Designing a nanobody against an HI0074 family protein

The target was a bacterial nucleotidyltransferase substrate binding protein of the HI0074 family.

Target sequence: MLDLRSLKKALEALKIAFEIYDQNLLPDHSPEKIVLRDGVIQRFEFTFELSWKTLKRYLEEYGLEKVDSLNNRDLFRIGFEQGLLDDPEVWFHYLKMRNQSSHVYDDAKATIVFASARNFQQDAQYLIERLEAKIQ

Starting nanobody, numbered sequentially along the chain: DVQLVESGGGLVQAGGSLGLSCAASGTIAKINSMGWYRQAPGKQREMVATSFSSGSTIYADSAKGRFTISRDNAKNTVYLQMNSLKPEDTAVYYCNYDEYSRSSSGKEYWGQGTQVTVSS

Predicted complex (target, then binder):
Amino acid sequence: MLDLRSLKKALEALKIAFEIYDQNLLPDHSPEKIVLRDGVIQRFEFTFELSWKTLKRYLEEYGLEKVDSLNNRDLFRIGFEQGLLDDPEVWFHYLKMRNQSSHVYDDAKATIVFASARNFQQDAQYLIERLEAKIQ
Amino acid sequence: DVQLVESGGGLVQAGGSLGLSCAASGTIAKINSMGWYRQAPGKQREMVATSFSSGSTIYADSAKGRFTISRDNAKNTVYLQMNSLKPEDTAVYYCNYDEYSRSSSGKEYWGQGTQVTVSS
């Protein structure tokens, strides 16, 4: 049985991290603000990993296709075709951002990842809602 | 070889508007995204807006509500309409095209940049 609890908790933690970041009035270049930004990025990484792994588990369990050999782009395309993702190309963009997030010490790359992570929240929420509708 | 050429940059007064365009010379395979980045003096390059082949868009917080990205797929051209410009929008603006790939190893293309200067 598919369990969405961990993914929901991860997304909530990401939303809270953005709220804390947004409520902090220090300049974006301040050390305190950068620590908050990096915390957001880490929560994006975790939530994104859980998102695609949960999608893959759903597709395996509900028998629609063989998914064990799929690359992530094909996984996102199938997720879109099954009505679980809104846009597979945007999800592939999140994969690229997840791959770049290991460079958080590079301020320019961290800033790019942070901007994408903000948009990711609504797409992760959409995935959760679609999965809930399908398994109920 | 593919070269991206930005145009439309220049000097504009605060509150004004400016339209940027970026066109590719040569043949690009299937394009996944076209986007705009900028780099102000002494700052790191940052994303401004990205348009995906699906029609989806992503904007940086600094651009939302003021800037609009659009594209003409037939011409492989991306546009950035910038309204309500502020002095902090002063930067070199670069276009970026990302080629479709089944893996993460697709080619990226960058333009040479066009200067936008917003005077107060």

All structures here were modelled, so every effect on binding is a prediction and not a measurement.

1. The first round tried S103E in CDR3, which ranked about the same as the starting design and was not kept. The binder's Ser103 had only grazed target Phe92, and glutamate found no lasting partner. The position apparently contributed little with either side chain.

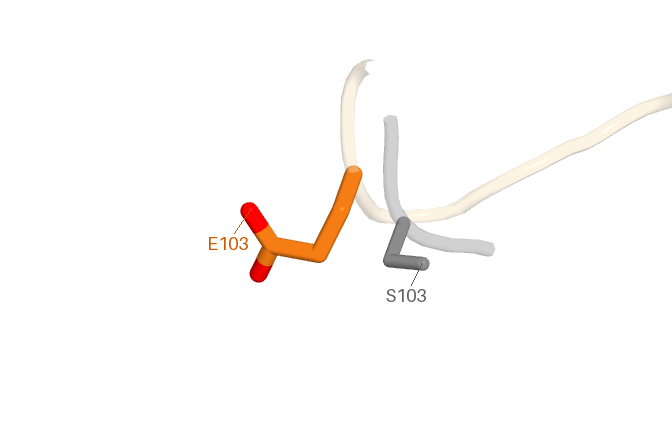
S103E, with the old side chain in gray and the new one in orange; target residues, blue in close-ups, are too distant to appear here. Each close-up shows one of several predicted models, with close polar atoms joined by dashes; the description keeps to bonds found in a majority of the models.

2. With N32Q/F52S/D98W, one replacement in each CDR, computed binding went down sharply. In the starting binder, Asn32 brushed target Arg73 and Glu89, Phe52 lay against target Glu89, Val90 and His93, and Asp98 formed a salt bridge with target Lys96. The variant could not be placed reliably on the target. Losing the aromatic ring or trading a charge pair for a bulky indole could each have hurt, but this round did not separate the three replacements.

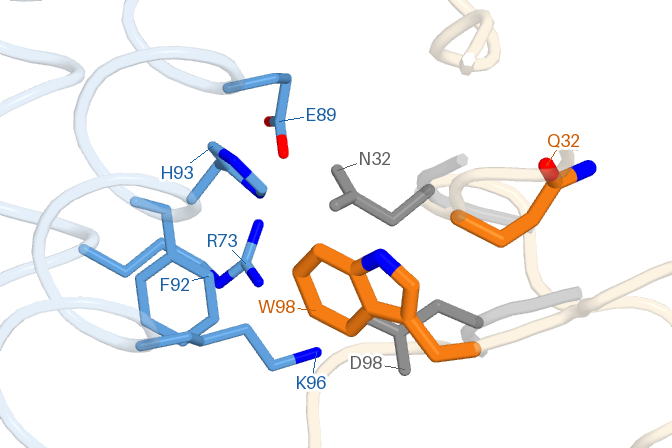
D98W and N32Q, overlaid on the earlier pose beside target Arg73, Glu89, Phe92, His93 and Lys96.

3. S54N, in CDR2, ranked far worse than the start. The binder's Ser54 had made a hydrogen bond to target Asp87, and with asparagine the complex had no dependable arrangement. Asparagine can form hydrogen bonds too, so the site probably depended on the small size and short reach of serine.

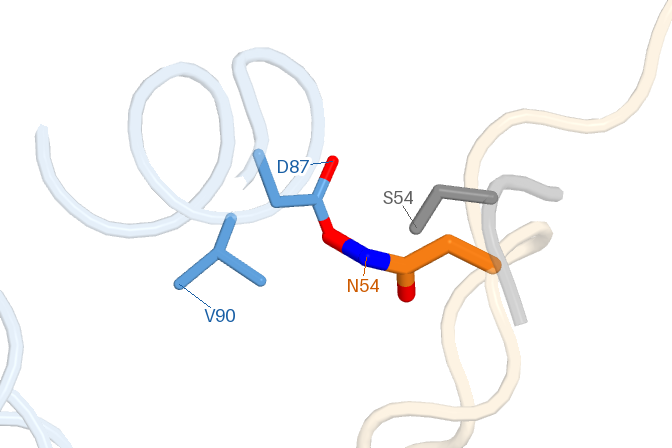
S54N beside target Asp87 and Val90.

4. F52Y/S103A/S104L sent computed binding down by a wide margin. Before the replacements, the binder's Phe52 rested on target Glu89, Val90 and His93, while the two CDR3 serines skimmed target Phe92, with Ser104 also near target Asn99. Afterwards the binding mode was uncertain. The tyrosine hydroxyl may have lacked room, although the CDR3 replacements could also have been responsible.

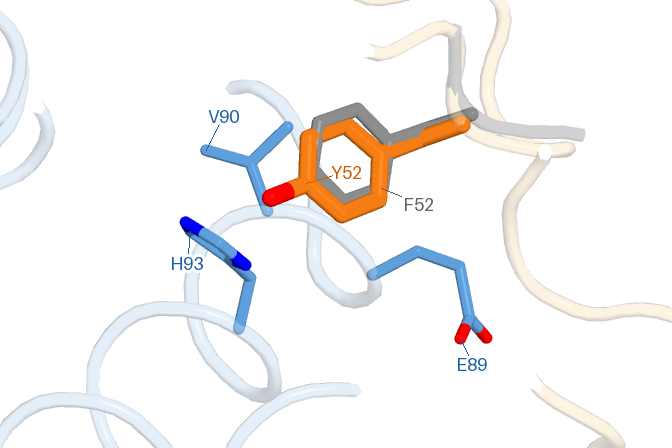
F52Y, overlaid on the earlier pose beside target Glu89, Val90 and His93.

5. S56K, in CDR2, ranked better and became the best design so far. The binder's Ser56 had offered a hydrogen bond to target Asp87. Lysine instead lay along target Asp87 and Val90 and formed salt bridges with Asp86 and Asp123. A long side chain with a positive tip plausibly suited this acidic patch.

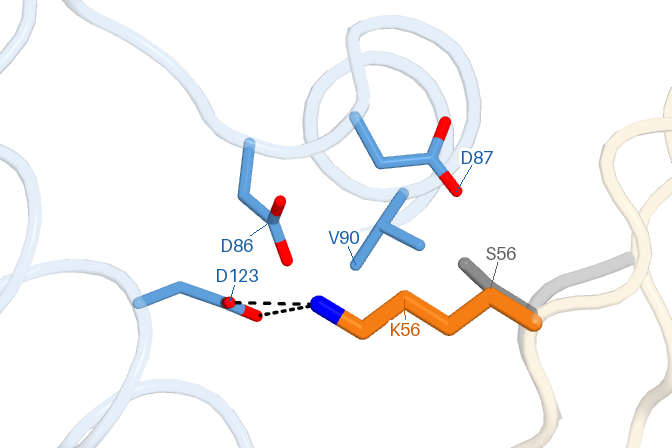
S56K among target Asp86, Asp87, Val90 and Asp123.

6. Adding R102L in CDR3 left computed binding essentially unchanged, so it was not carried forward. The binder's Arg102 had formed a salt bridge with target Asp74, whereas leucine made only glancing contact with target Asn71 and Arg73. That bridge seemed to be worth little, as is often true of charge pairs exposed to water.

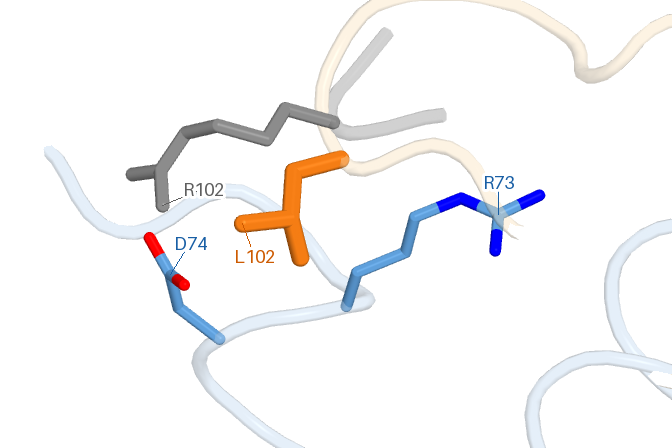
R102L beside target Arg73 and Asp74.

7. N32Y/D98G/S103G ranked worse than the best design so far. The binder's Tyr32 leaned on target Glu89, where asparagine had only brushed Glu89 and Phe92. Its Gly98 gave up the salt bridge to target Lys96 and made no contact in exchange, and position 103 had no partner before or after. Losing touch with Lys96, or loosening CDR3 with two glycines, may explain the drop, but no replacement was tested alone.

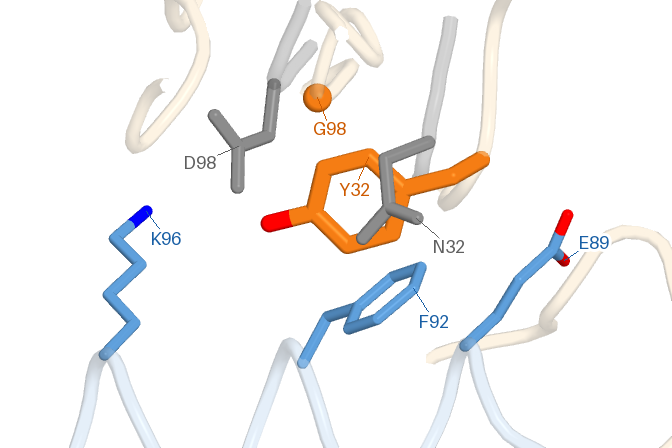
N32Y and D98G with target Glu89, Phe92 and Lys96.

8. Computed binding went down steeply with E108Y in CDR3. The binder's Glu108 had rested against target Lys96 and formed a salt bridge with it, and the tyrosine variant found no convincing position on the target. The likely cost was the loss of a negative charge beside that lysine, perhaps compounded by the bulk of the ring.

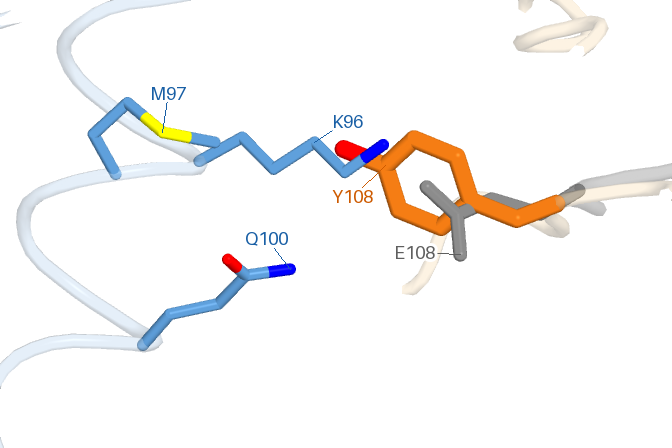
E108Y, overlaid on the earlier pose beside target Lys96, Met97 and Gln100.

9. The CDR2 replacement I58T ranked far worse. The binder's Ile58 had sat against target Asn119, and with threonine the placement of the nanobody became unreliable. Threonine is branched like isoleucine but shorter and polar, which suggests that the larger nonpolar surface mattered here.

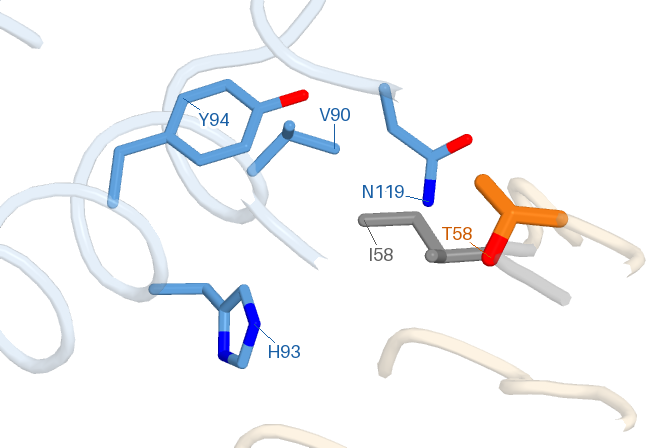
I58T with target Val90, His93, Tyr94 and Asn119.

10. With I31V in CDR1, computed binding went up substantially, and the best design so far now carried I31V/S56K. The binder's Ile31 had made no persistent contact, but valine nestled against target Glu89 and Phe92. Elsewhere on the binder, Ser54 settled against target Glu89, Asp98 against target Lys96, and the Tyr59 backbone gained a hydrogen bond to target Asn119. Removing a single methylene group may have let the whole nanobody seat more closely.

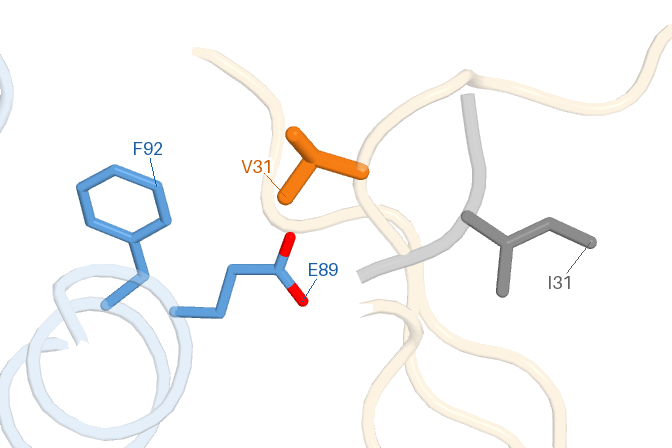
I31V beside target Glu89 and Phe92, with the old binder overlaid on the new pose.

11. V31R, at the same position, ranked far worse, and valine stayed. Arginine still lay against target Glu89 and Phe92 and added a salt bridge to Glu89, which also gained a hydrogen bond from the binder's Ser54. However, the binder lost both the Tyr59 backbone bond to target Asn119 and the Glu108 bridge to target Lys96. The long side chain probably shifted the nanobody, gaining local contacts at the expense of more valuable ones elsewhere.

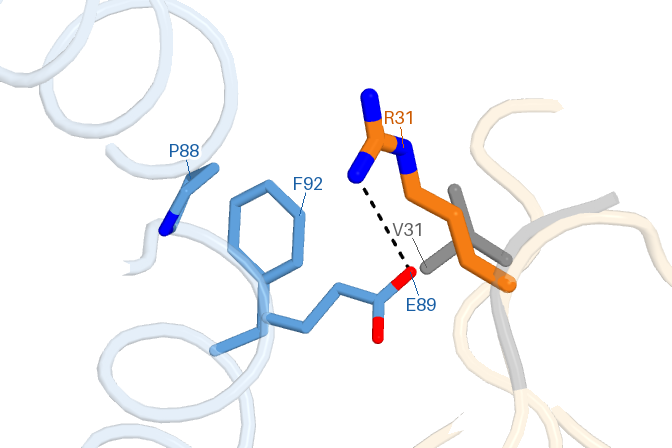
V31R beside target Pro88, Glu89 and Phe92.

12. F52P, in CDR2, took computed binding down a long way. The binder's Phe52 had covered target Glu89, Val90 and His93, and the proline variant gave no trustworthy complex. Proline both removes the broad aromatic surface and constrains the backbone, so either effect could have been responsible.

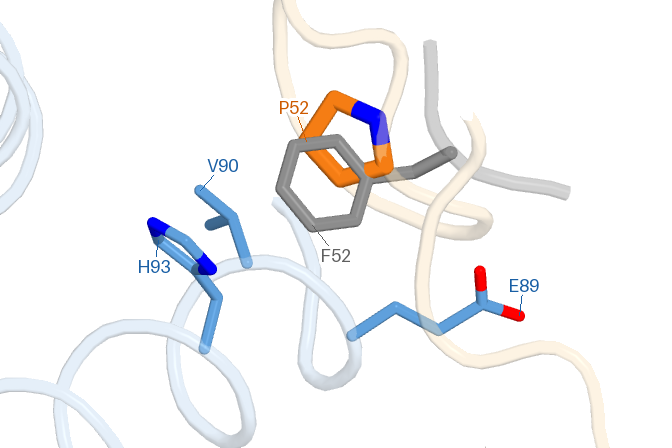
F52P, overlaid on the earlier pose beside target Glu89, Val90 and His93.

13. The ranking held steady with S105I in CDR3, and the replacement was dropped. Neither serine nor isoleucine kept up any contact with the target, so the added hydrophobic surface presumably had nothing to bury itself against.

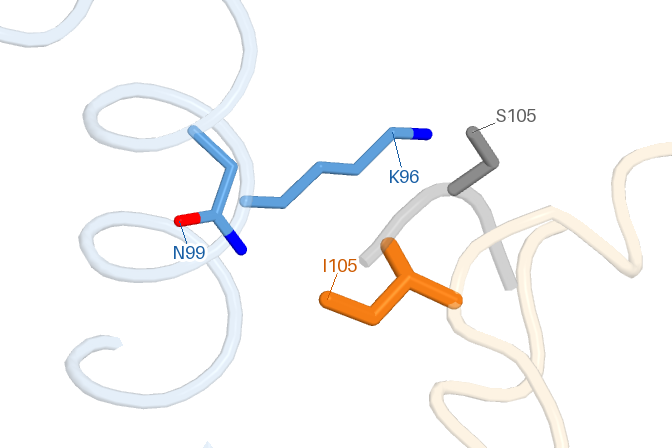
S105I with target Lys96 and Asn99.

14. K56S/R102L/S103D ranked better and became the best design so far. Returning to Ser56 traded the binder's salt bridges with target Asp86 and Asp123 for a hydrogen bond to Asp87. The binder's Arg102 had no stable partner by this stage, and leucine only grazed target Asn71 and Arg73, while position 103 stayed out of contact. A close approach between like charges, binder Asp61 and target Asp22, also disappeared. Relief of that repulsion may have helped, but the local contacts did not explain the gain, and no single replacement can be credited.

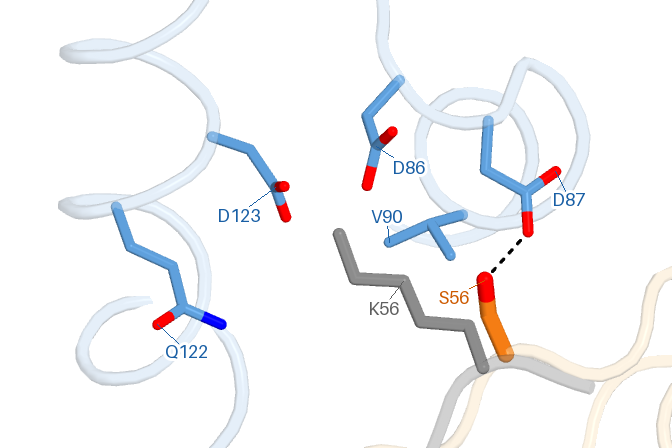
K56S among target Asp86, Asp87, Val90, Gln122 and Asp123.

15. D98T/S104G/K107I, all in CDR3, left computed binding about where it was and was not kept. The binder's Thr98 still touched target Lys96 but lacked the salt bridge, Gly104 gained a backbone hydrogen bond to target Asn99, and position 107 remained unengaged. The binder's Val31, Ser56 and Glu108 also picked up close contacts with target Arg73, Asp87 and Lys96, respectively. These gains may have offset the lost charge pair.

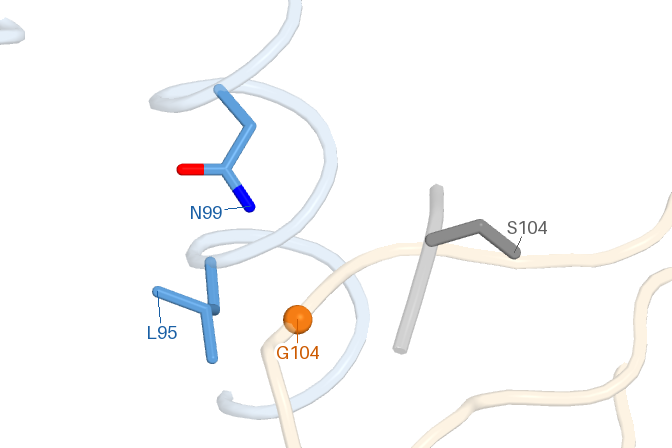
S104G beside target Leu95 and Asn99, with the old binder overlaid on the new pose.

The best design overall came from round 14 and differed from the start by I31V/R102L/S103D, since position 56 had returned to serine. It ranked far better than the starting nanobody, and its interface was predicted with confidence.

Final sequence: DVQLVESGGGLVQAGGSLGLSCAASGTIAKVNSMGWYRQAPGKQREMVATSFSSGSTIYADSAKGRFTISRDNAKNTVYLQMNSLKPEDTAVYYCNYDEYSLDSSGKEYWGQGTQVTVSS

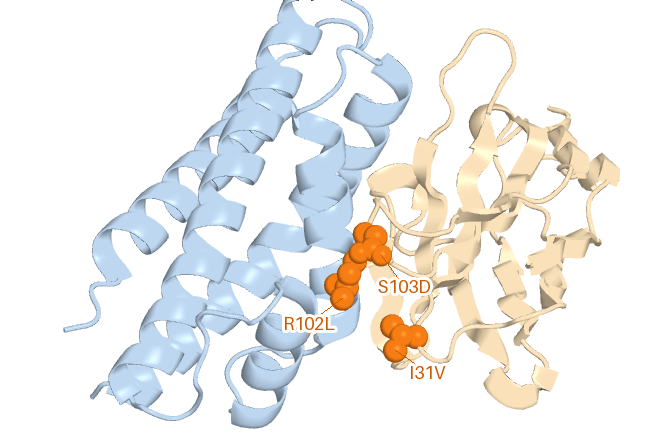
The whole final complex, with the target in pale blue, the binder in pale orange and the side chains that differ from the start as orange spheres.

On this mostly helical site, the predictions favored a compact nonpolar side chain at binder position 31, where valine fitted against target Glu89 and Phe92 and ranked far better than isoleucine or arginine. In CDR2 they favored an aromatic Phe52 over target Glu89, Val90 and His93, a small Ser54 bonding to target Asp87 and Glu89, and a hydrophobic Ile58 against target His93 and Asn119. The binder's Ser53 and Tyr59 backbone added hydrogen bonds, and position 56 accepted serine or lysine.

In CDR3 the predictions favored an acidic Glu108 facing target Lys96, supported by Asp98, although threonine at 98 was tolerated alongside other replacements. The binder's Tyr100 lay across target Phe92, His93 and Lys96. Its framework contributed too, with Tyr37, Gln44 and Met47 meeting the target helix from Asp107 to Ala115 and Asp61 pairing with target Arg118. Neither Tyr100 nor these framework residues were varied.

Single replacements at binder positions 102, 103 and 105 made little difference. The predictions argued against enlarging residues 31 or 54, replacing Phe52, making residue 58 smaller and polar, or swapping the charge at 108 for a ring. They also gave no reason to pursue a new salt bridge at the cost of contacts across the rest of the interface.